Researcher: The target is an Immunity protein Imm33 domain-containing protein from the Terrabacteria group.

Target sequence: MTGSEIKRLISSNEGCIATDRITVDGCKVGFMYREEPYQNGNPDSGWRFMAGDEDDEYMNNAANHSVYQVNTICNYDSEIIPLLNSEPGIAYIRDENGRFIRDEEWETPKD

Starting minibinder sequence: HSDDERRLRQGLIIAILLEAVVSGRDGQGDRASPSSFLPTREELLREAERVLRELEKSPNPRVQRRAAEVRELIRRVREVMAQ

The predicted pose of the binder on its target:
Amino acid sequence: MTGSEIKRLISSNEGCIATDRITVDGCKVGFMYREEPYQNGNPDSGWRFMAGDEDDEYMNNAANHSVYQVNTICNYDSEIIPLLNSEPGIAYIRDENGRFIRDEEWETPKD
Amino acid sequence: HSDDERRLRQGLIIAILLEAVVSGRDGQGDRASPSSFLPTREELLREAERVLRELEKSPNPRVQRRAAEVRELIRRVREVMAQ
């Protein structure tokens, strides 16, 4: 998707990180979590998005991720929009019906 | 080990930002610039060096591998800035 194709779906200009599975391979967001914003960054939302099918090797390869505005990821999957005001420490995964539910087993690293 | 998981996560984020500079992909198409996270390349390098020092504290091979990656990316970003 080119920059000229991106619509303003939310008012925030905050940044995020997403895997290429979404933006290059065309998958919907399958797992998303919010960590504490990068404290020297401005403005990091703390949101991280992935398709949910990435293995550890894929996830550990920095070249498979990129920086986006959160609004850009909303254009790829607008179903994330109602979830974006969640507090850091929260994660969502799609259930068997494709609906986002809290992933209460996910934990951010301690301190 | 929670310290190592924090190190690996911080290391991955900084590697993503450094890779965007090195590859020239930042701001291309639908991508945003690393400046969304750190305003200048000088600030990016300062933070990357701090993260590298944290990574180097751990004897864990996974953390050492991340440290080596970040070290090399820092070197490559400095080369880009020198041009």

All structures and binding changes here are predictions, not measurements.

Does R31F with A32M make this a better or a worse binder?

Modeller: Neither; predicted binding stays comparable. In the binder's loop, Phe31 still lies against target Ser66 and Tyr68 but lacks arginine's hydrogen bond to that serine and its salt bridge to target Asp20. Binder Met32 reaches target Gly15 and Gln69 but loses a backbone hydrogen bond to target Val67. Gains and losses may cancel. The starting design remains the parent, the best design so far.

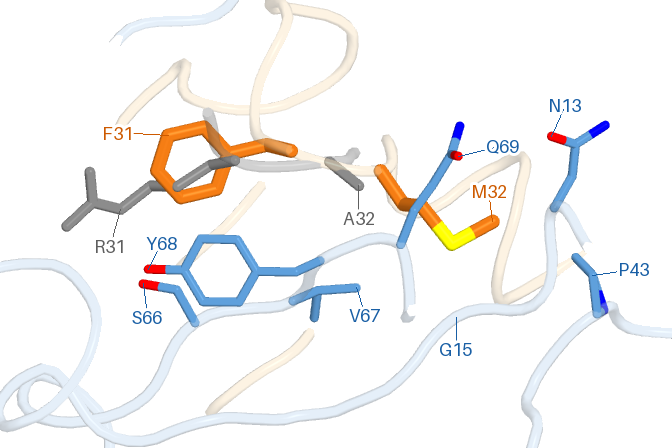
R31F and A32M near target Ser66, Val67 and Tyr68, with old side chains gray, new ones orange and target residues blue. These views use one predicted model apiece and draw its polar contacts as dashes; the text counts only contacts that most of the models share.

Researcher: Does F37Q strengthen the binder's hold?

Modeller: No, predicted binding gets weaker. The binder's loop residue Phe37 nestles among target Cys16, Ile17, Tyr38, Asp44 and Val67. Glutamine instead meets target Pro43 and hydrogen-bonds to the backbone of target Asn13, and the binder shifts position. A polar amide probably cannot replace an aromatic ring on this largely hydrophobic patch.

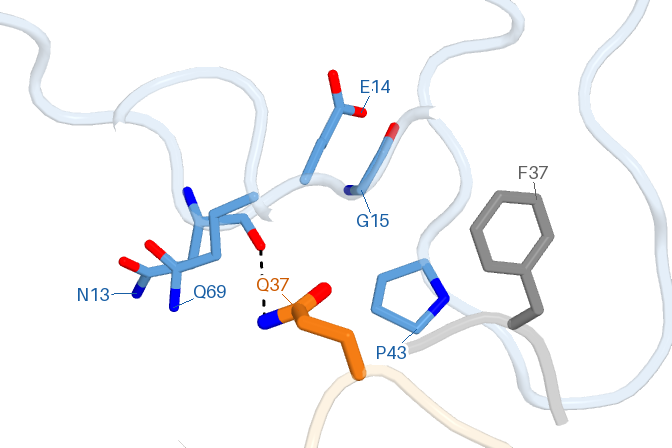
F37Q near target Asn13 and Pro43, with the old binder laid onto the new pose.

Researcher: Does D3S make the binder stick better?

Modeller: Yes, it improves predicted binding, and this variant becomes the parent. Neither side chain at this first-helix position has a lasting contact with the target. Elsewhere, binder Arg9 gains a hydrogen bond to target Tyr33, while binder Arg31 loses its salt bridge. The contacts give no clear explanation, though removing a negative charge near target Asp111 may help.

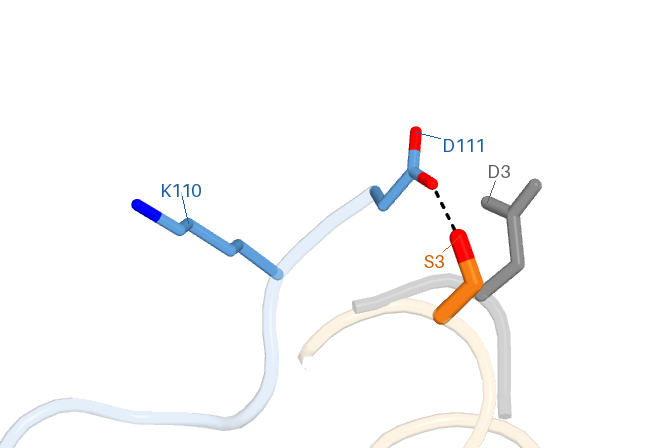
D3S with target Lys110 and Asp111.

Researcher: Summarise what S3E does to binding.

Modeller: Reduced binding is predicted, so Ser3 stays. Glutamate finds no stable partner either, and the bond from binder Arg9 to target Tyr33 disappears. Both acidic residues fare worse than serine here, which suggests that negative charge is unwelcome.

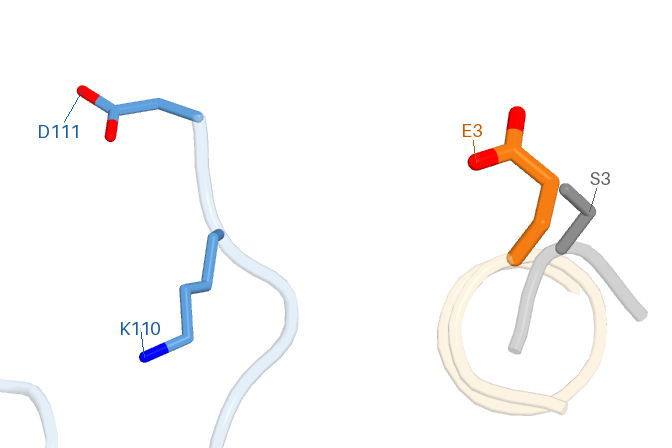
S3E with target Lys110 and Asp111.

Researcher: Assume R6A is introduced. Is binding predicted to drop?

Modeller: Yes, it is predicted to drop. Arg6, on the binder's first helix, rests against Lys110 and Asp111 at the target's tail, whereas alanine reaches only the aspartate. A larger side chain probably covers this tail better.

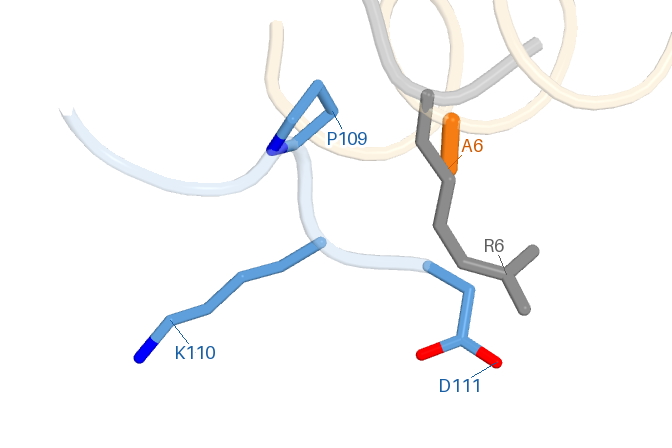
R6A beside target Pro109, Lys110 and Asp111.

Researcher: Is the binder better or worse with S36L and R66Q?

Modeller: Better, by prediction, and both edits enter the parent. In the binder's loop, Ser36 has a backbone hydrogen bond with target Asp44; Leu36 instead makes nonpolar contact with target Pro43 and Val67. On the binder's third helix, Gln66 loses arginine's hydrogen bond to the backbone of target Asn60. Binder Arg31 also regains its salt bridge. The added hydrophobic contact may help, but this variant cannot separate the edits.

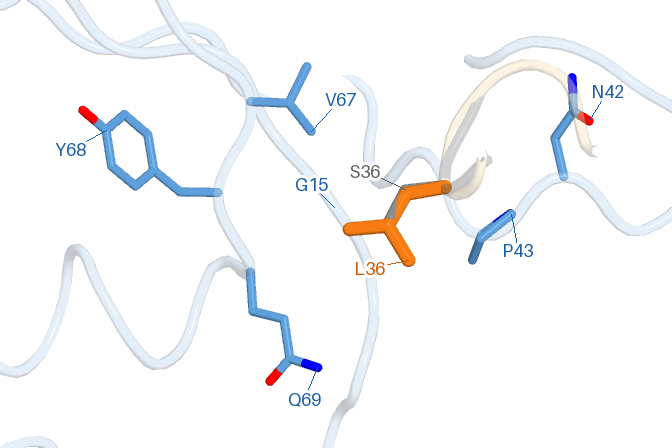
S36L near target Pro43 and Val67.

Researcher: Do D26T and D30T together tighten the hold on the target?

Modeller: No, modelled binding gets far weaker. Binder loop position 26 has no persistent contact either way. Binder Asp30, however, sits against target Ile6, Thr72 and Tyr76 and hydrogen-bonds to that tyrosine, while threonine only grazes target Tyr68 and Thr72. Losing this anchor is a plausible cause, although D26T may contribute.

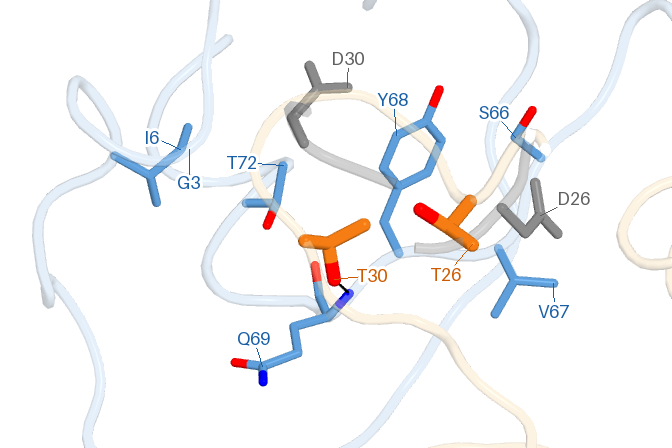
D26T and D30T with target Ile6, Tyr68 and Thr72.

Researcher: Does the binder stick better with R9W and E47Y?

Modeller: No, the pair makes predicted binding much worse. On the binder's first helix, Trp9 contacts target Tyr33, Glu35 and Pro109 but cannot form arginine's salt bridge with that glutamate. On its second helix, Tyr47 leans on target Tyr38, as Glu47 does. Aromatic bulk seems a poor exchange for the charge pair, though neither edit is isolated.

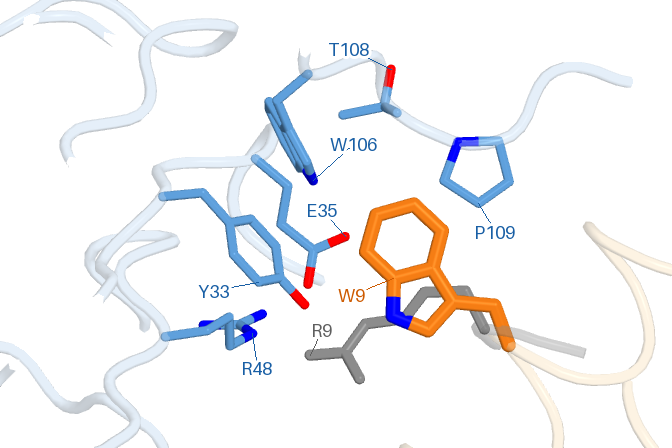
R9W among target Tyr33, Glu35 and Pro109.

Researcher: What is the binding consequence of S2L with Q66R?

Modeller: Essentially unaltered binding is expected, so neither is kept. At the start of the binder's first helix, serine and leucine alike only brush target Asp111. Binder Arg66 recovers the hydrogen bond to the backbone of target Asn60, with no evident benefit.

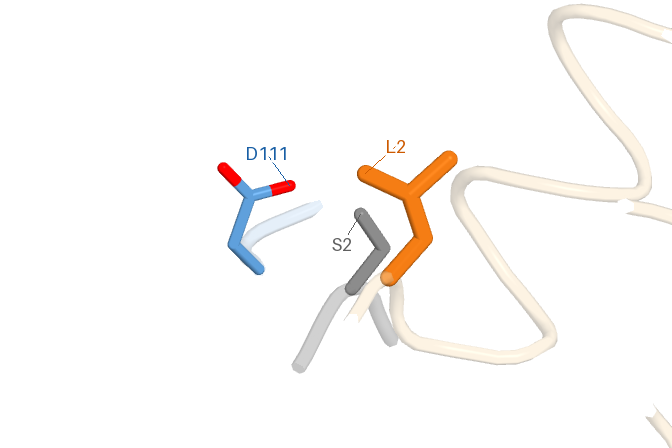
S2L beside target Asp111.

Researcher: Suppose I14K and R31D go in. Is binding predicted to fall?

Modeller: Yes, steeply. This variant cannot be placed reliably on the target, so its contacts are unknown. In the parent, Ile14 of the first helix just skims target Tyr38, and binder Arg31 pairs with target Asp20. Aspartate could turn that attraction into repulsion, and lysine could unsettle a hydrophobic part of the binder, but both are inferences.

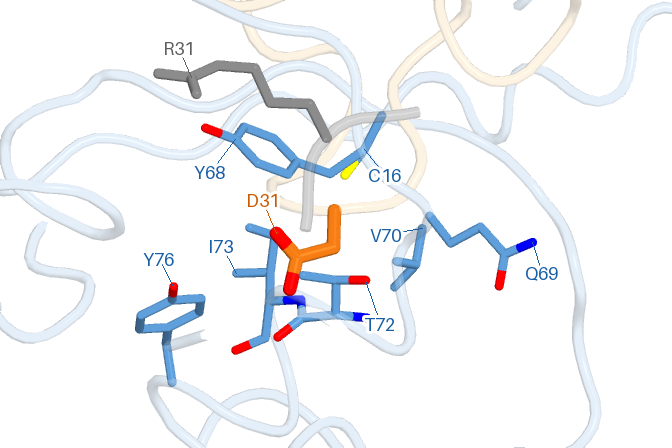
R31D, with the variant laid onto the parent's pose, near target Tyr68, Thr72 and Tyr76.

Researcher: Does Q66R alone give a better or a worse binder?

Modeller: Neither; computed binding is comparable, and the parent stands. Unlike glutamine, arginine hydrogen-bonds to the backbone of target Asn60, and binder Arg25 gains a bond to target Ser66. Exposed hydrogen bonds compete with water, which may be why they add little. Since undoing R66Q hardly matters, S36L probably accounts for that pair's earlier gain.

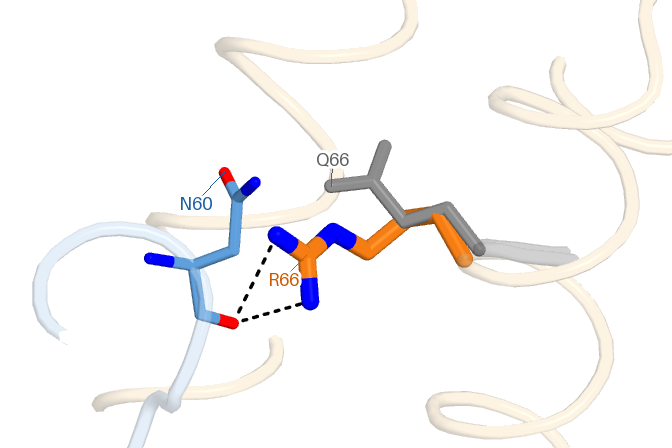
Q66R beside target Asn60.

Researcher: Does I13Y strengthen the binder's grip?

Modeller: No, it is predicted to get far weaker. Both side chains sit on the binder's first helix against target Ile17 and Tyr38, and the only contact lost is between binder Phe37 and target Arg48. That hardly explains so large a fall. The site may be too snug for a bigger ring with a polar hydroxyl.

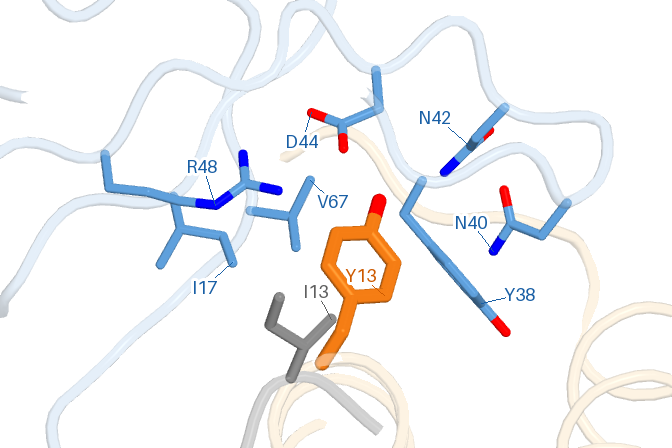
I13Y among target Ile17, Tyr38 and Arg48.

Researcher: Do P34V and Q66R help the binder stick?

Modeller: Yes, they improve predicted binding and are carried into the parent. Binder loop residue 34 makes only glancing contact with target Val67, as proline or valine. Binder Arg66 again bonds to the backbone of target Asn60, while binder Arg31 loses its salt bridge and Leu36 leaves target Val67. Q66R alone is neutral, which points to P34V or the combination. Replacing proline may let the loop settle differently, but the contacts do not explain the gain.

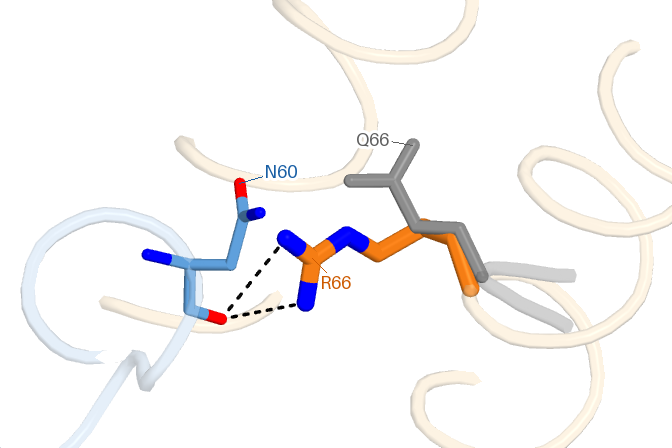
Q66R with target Asn60.

Researcher: Sum up the effect of R6L with R66K.

Modeller: Little change in predicted binding, so the parent stays. Binder Leu6 keeps arginine's contact with target Asp111 and adds target Pro109, while binder Lys66 preserves the bond to the backbone of target Asn60. Given the loss with alanine, size may matter more than charge at binder position 6.

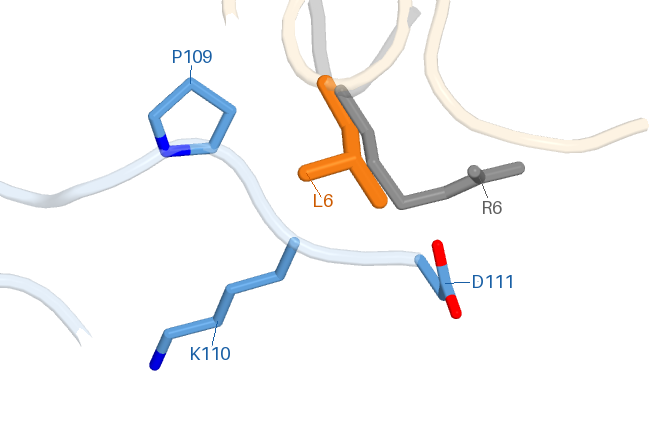
R6L beside target Pro109, Lys110 and Asp111.

Researcher: Assume A32M comes in by itself. Is binding expected to drop?

Modeller: Yes, a drop is expected. Methionine retains alanine's backbone hydrogen bond with target Val67 and extends to target Gly15 and Gln69. However, binder Ile16 loses target Ile17, and binder Phe37 loses target Cys16 and Arg48. The extra bulk may disturb the central packing. With R31F on the starting design the result is level, so the cost appears to depend on context.

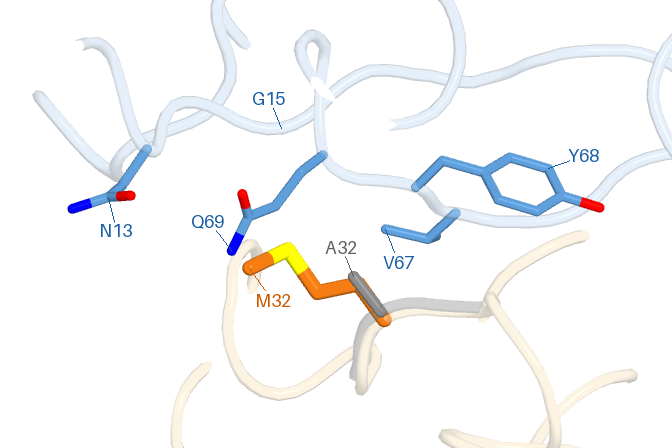
A32M near target Gly15, Val67, Tyr68 and Gln69.

Researcher: Do L17K and E69F make a better or a worse binder?

Modeller: A far worse one, by prediction. Leu17 on the binder's first helix lightly touches target Val67, and lysine has no stable contact. On its third helix, residue 69 only skims target Ala62 either way. Binder Phe37 and Leu38 both lose target Tyr38. A charge replacing leucine might disrupt the packing that supports the loop, though either edit could be responsible.

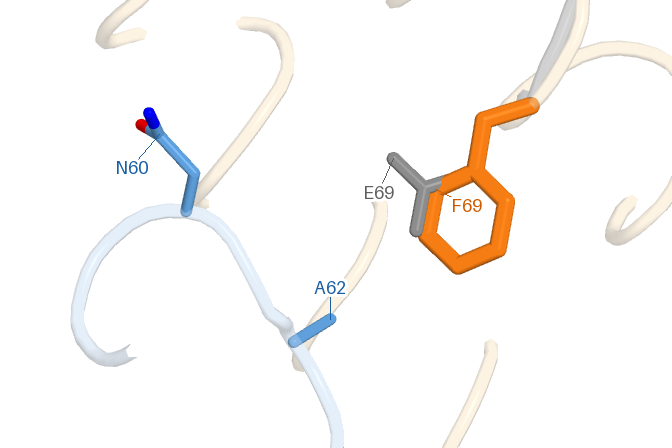
E69F near target Asn60 and Ala62.

Researcher: Does E5D with V51L strengthen the hold?

Modeller: No, modelled binding stays roughly where it is, and neither edit is kept. Neither acid at position 5 of the binder's first helix engages the target, and Leu51 on its second gives up valine's faint contact with target Tyr38. Binder Arg6 gains a salt bridge to target Asp111, but these conservative, peripheral edits seem to matter little.

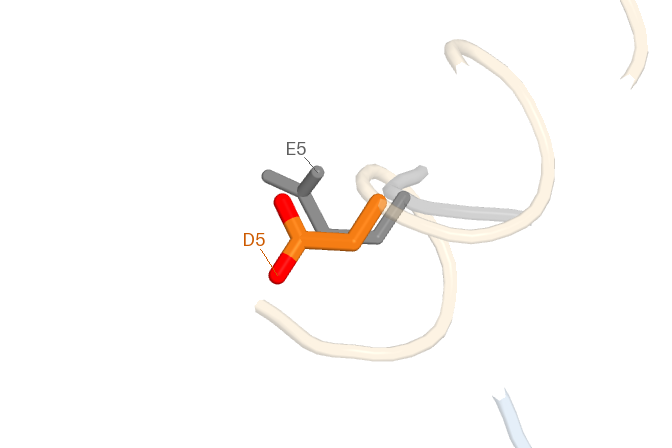
E5D, with no target residue close enough to be drawn.

Researcher: Does R6Y with R31V make it stick better?

Modeller: No, predicted binding is about the same. Binder Tyr6 spreads across target Pro109, Lys110 and Asp111, where arginine meets only the last. Binder Val31 stays against target Ser66 and Tyr68 but loses the hydrogen bond to that serine. Both positions seem to tolerate uncharged side chains that preserve the packing, although opposing effects could cancel.

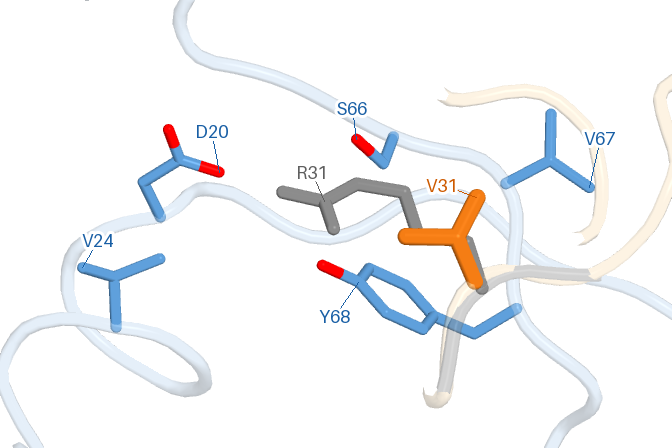
R31V near target Asp20, Ser66 and Tyr68.

Researcher: Which design is best overall?

Modeller: The current parent, which is predicted to bind far better than the start and has a confidently modelled interface. It carries D3S, P34V and S36L, with position 66 back at arginine.

Its sequence: HSSDERRLRQGLIIAILLEAVVSGRDGQGDRASVSLFLPTREELLREAERVLRELEKSPNPRVQRRAAEVRELIRRVREVMAQ

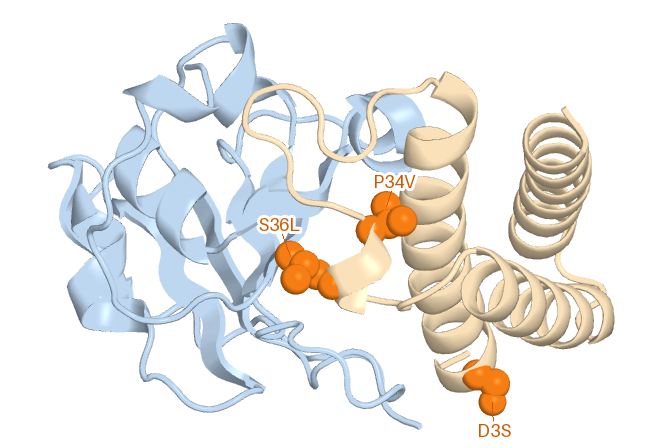
The whole final complex, with the target pale blue, the binder pale orange and side chains that differ from the start as orange spheres.

Researcher: What does this target want from a binder?

Modeller: The predictions favor a hydrophobic centre, with binder Ile13 and aromatic Phe37 against target Ile17 and Tyr38, and binder Leu12 and Ile16 alongside at target Ala62. Around it, they favor keeping binder Arg9 paired with target Glu35 and binder Asp30 bonded to target Tyr76, though the evidence for both comes from paired edits. A small residue suits binder position 32, whose backbone bonds to target Val67.

At the binder's edges, they favor serine over an acid at 3, something larger than alanine at 6, and probably valine at 34 and leucine at 36. Position 66 is permissive, and 31 appears to accept nonpolar side chains.

They argue against tyrosine at binder position 13 and glutamine at 37, and, less separably, against lysine at 14 or 17 and aspartate at 31. Above all, they favor preserving the fit of the hydrophobic centre over adding contacts around it.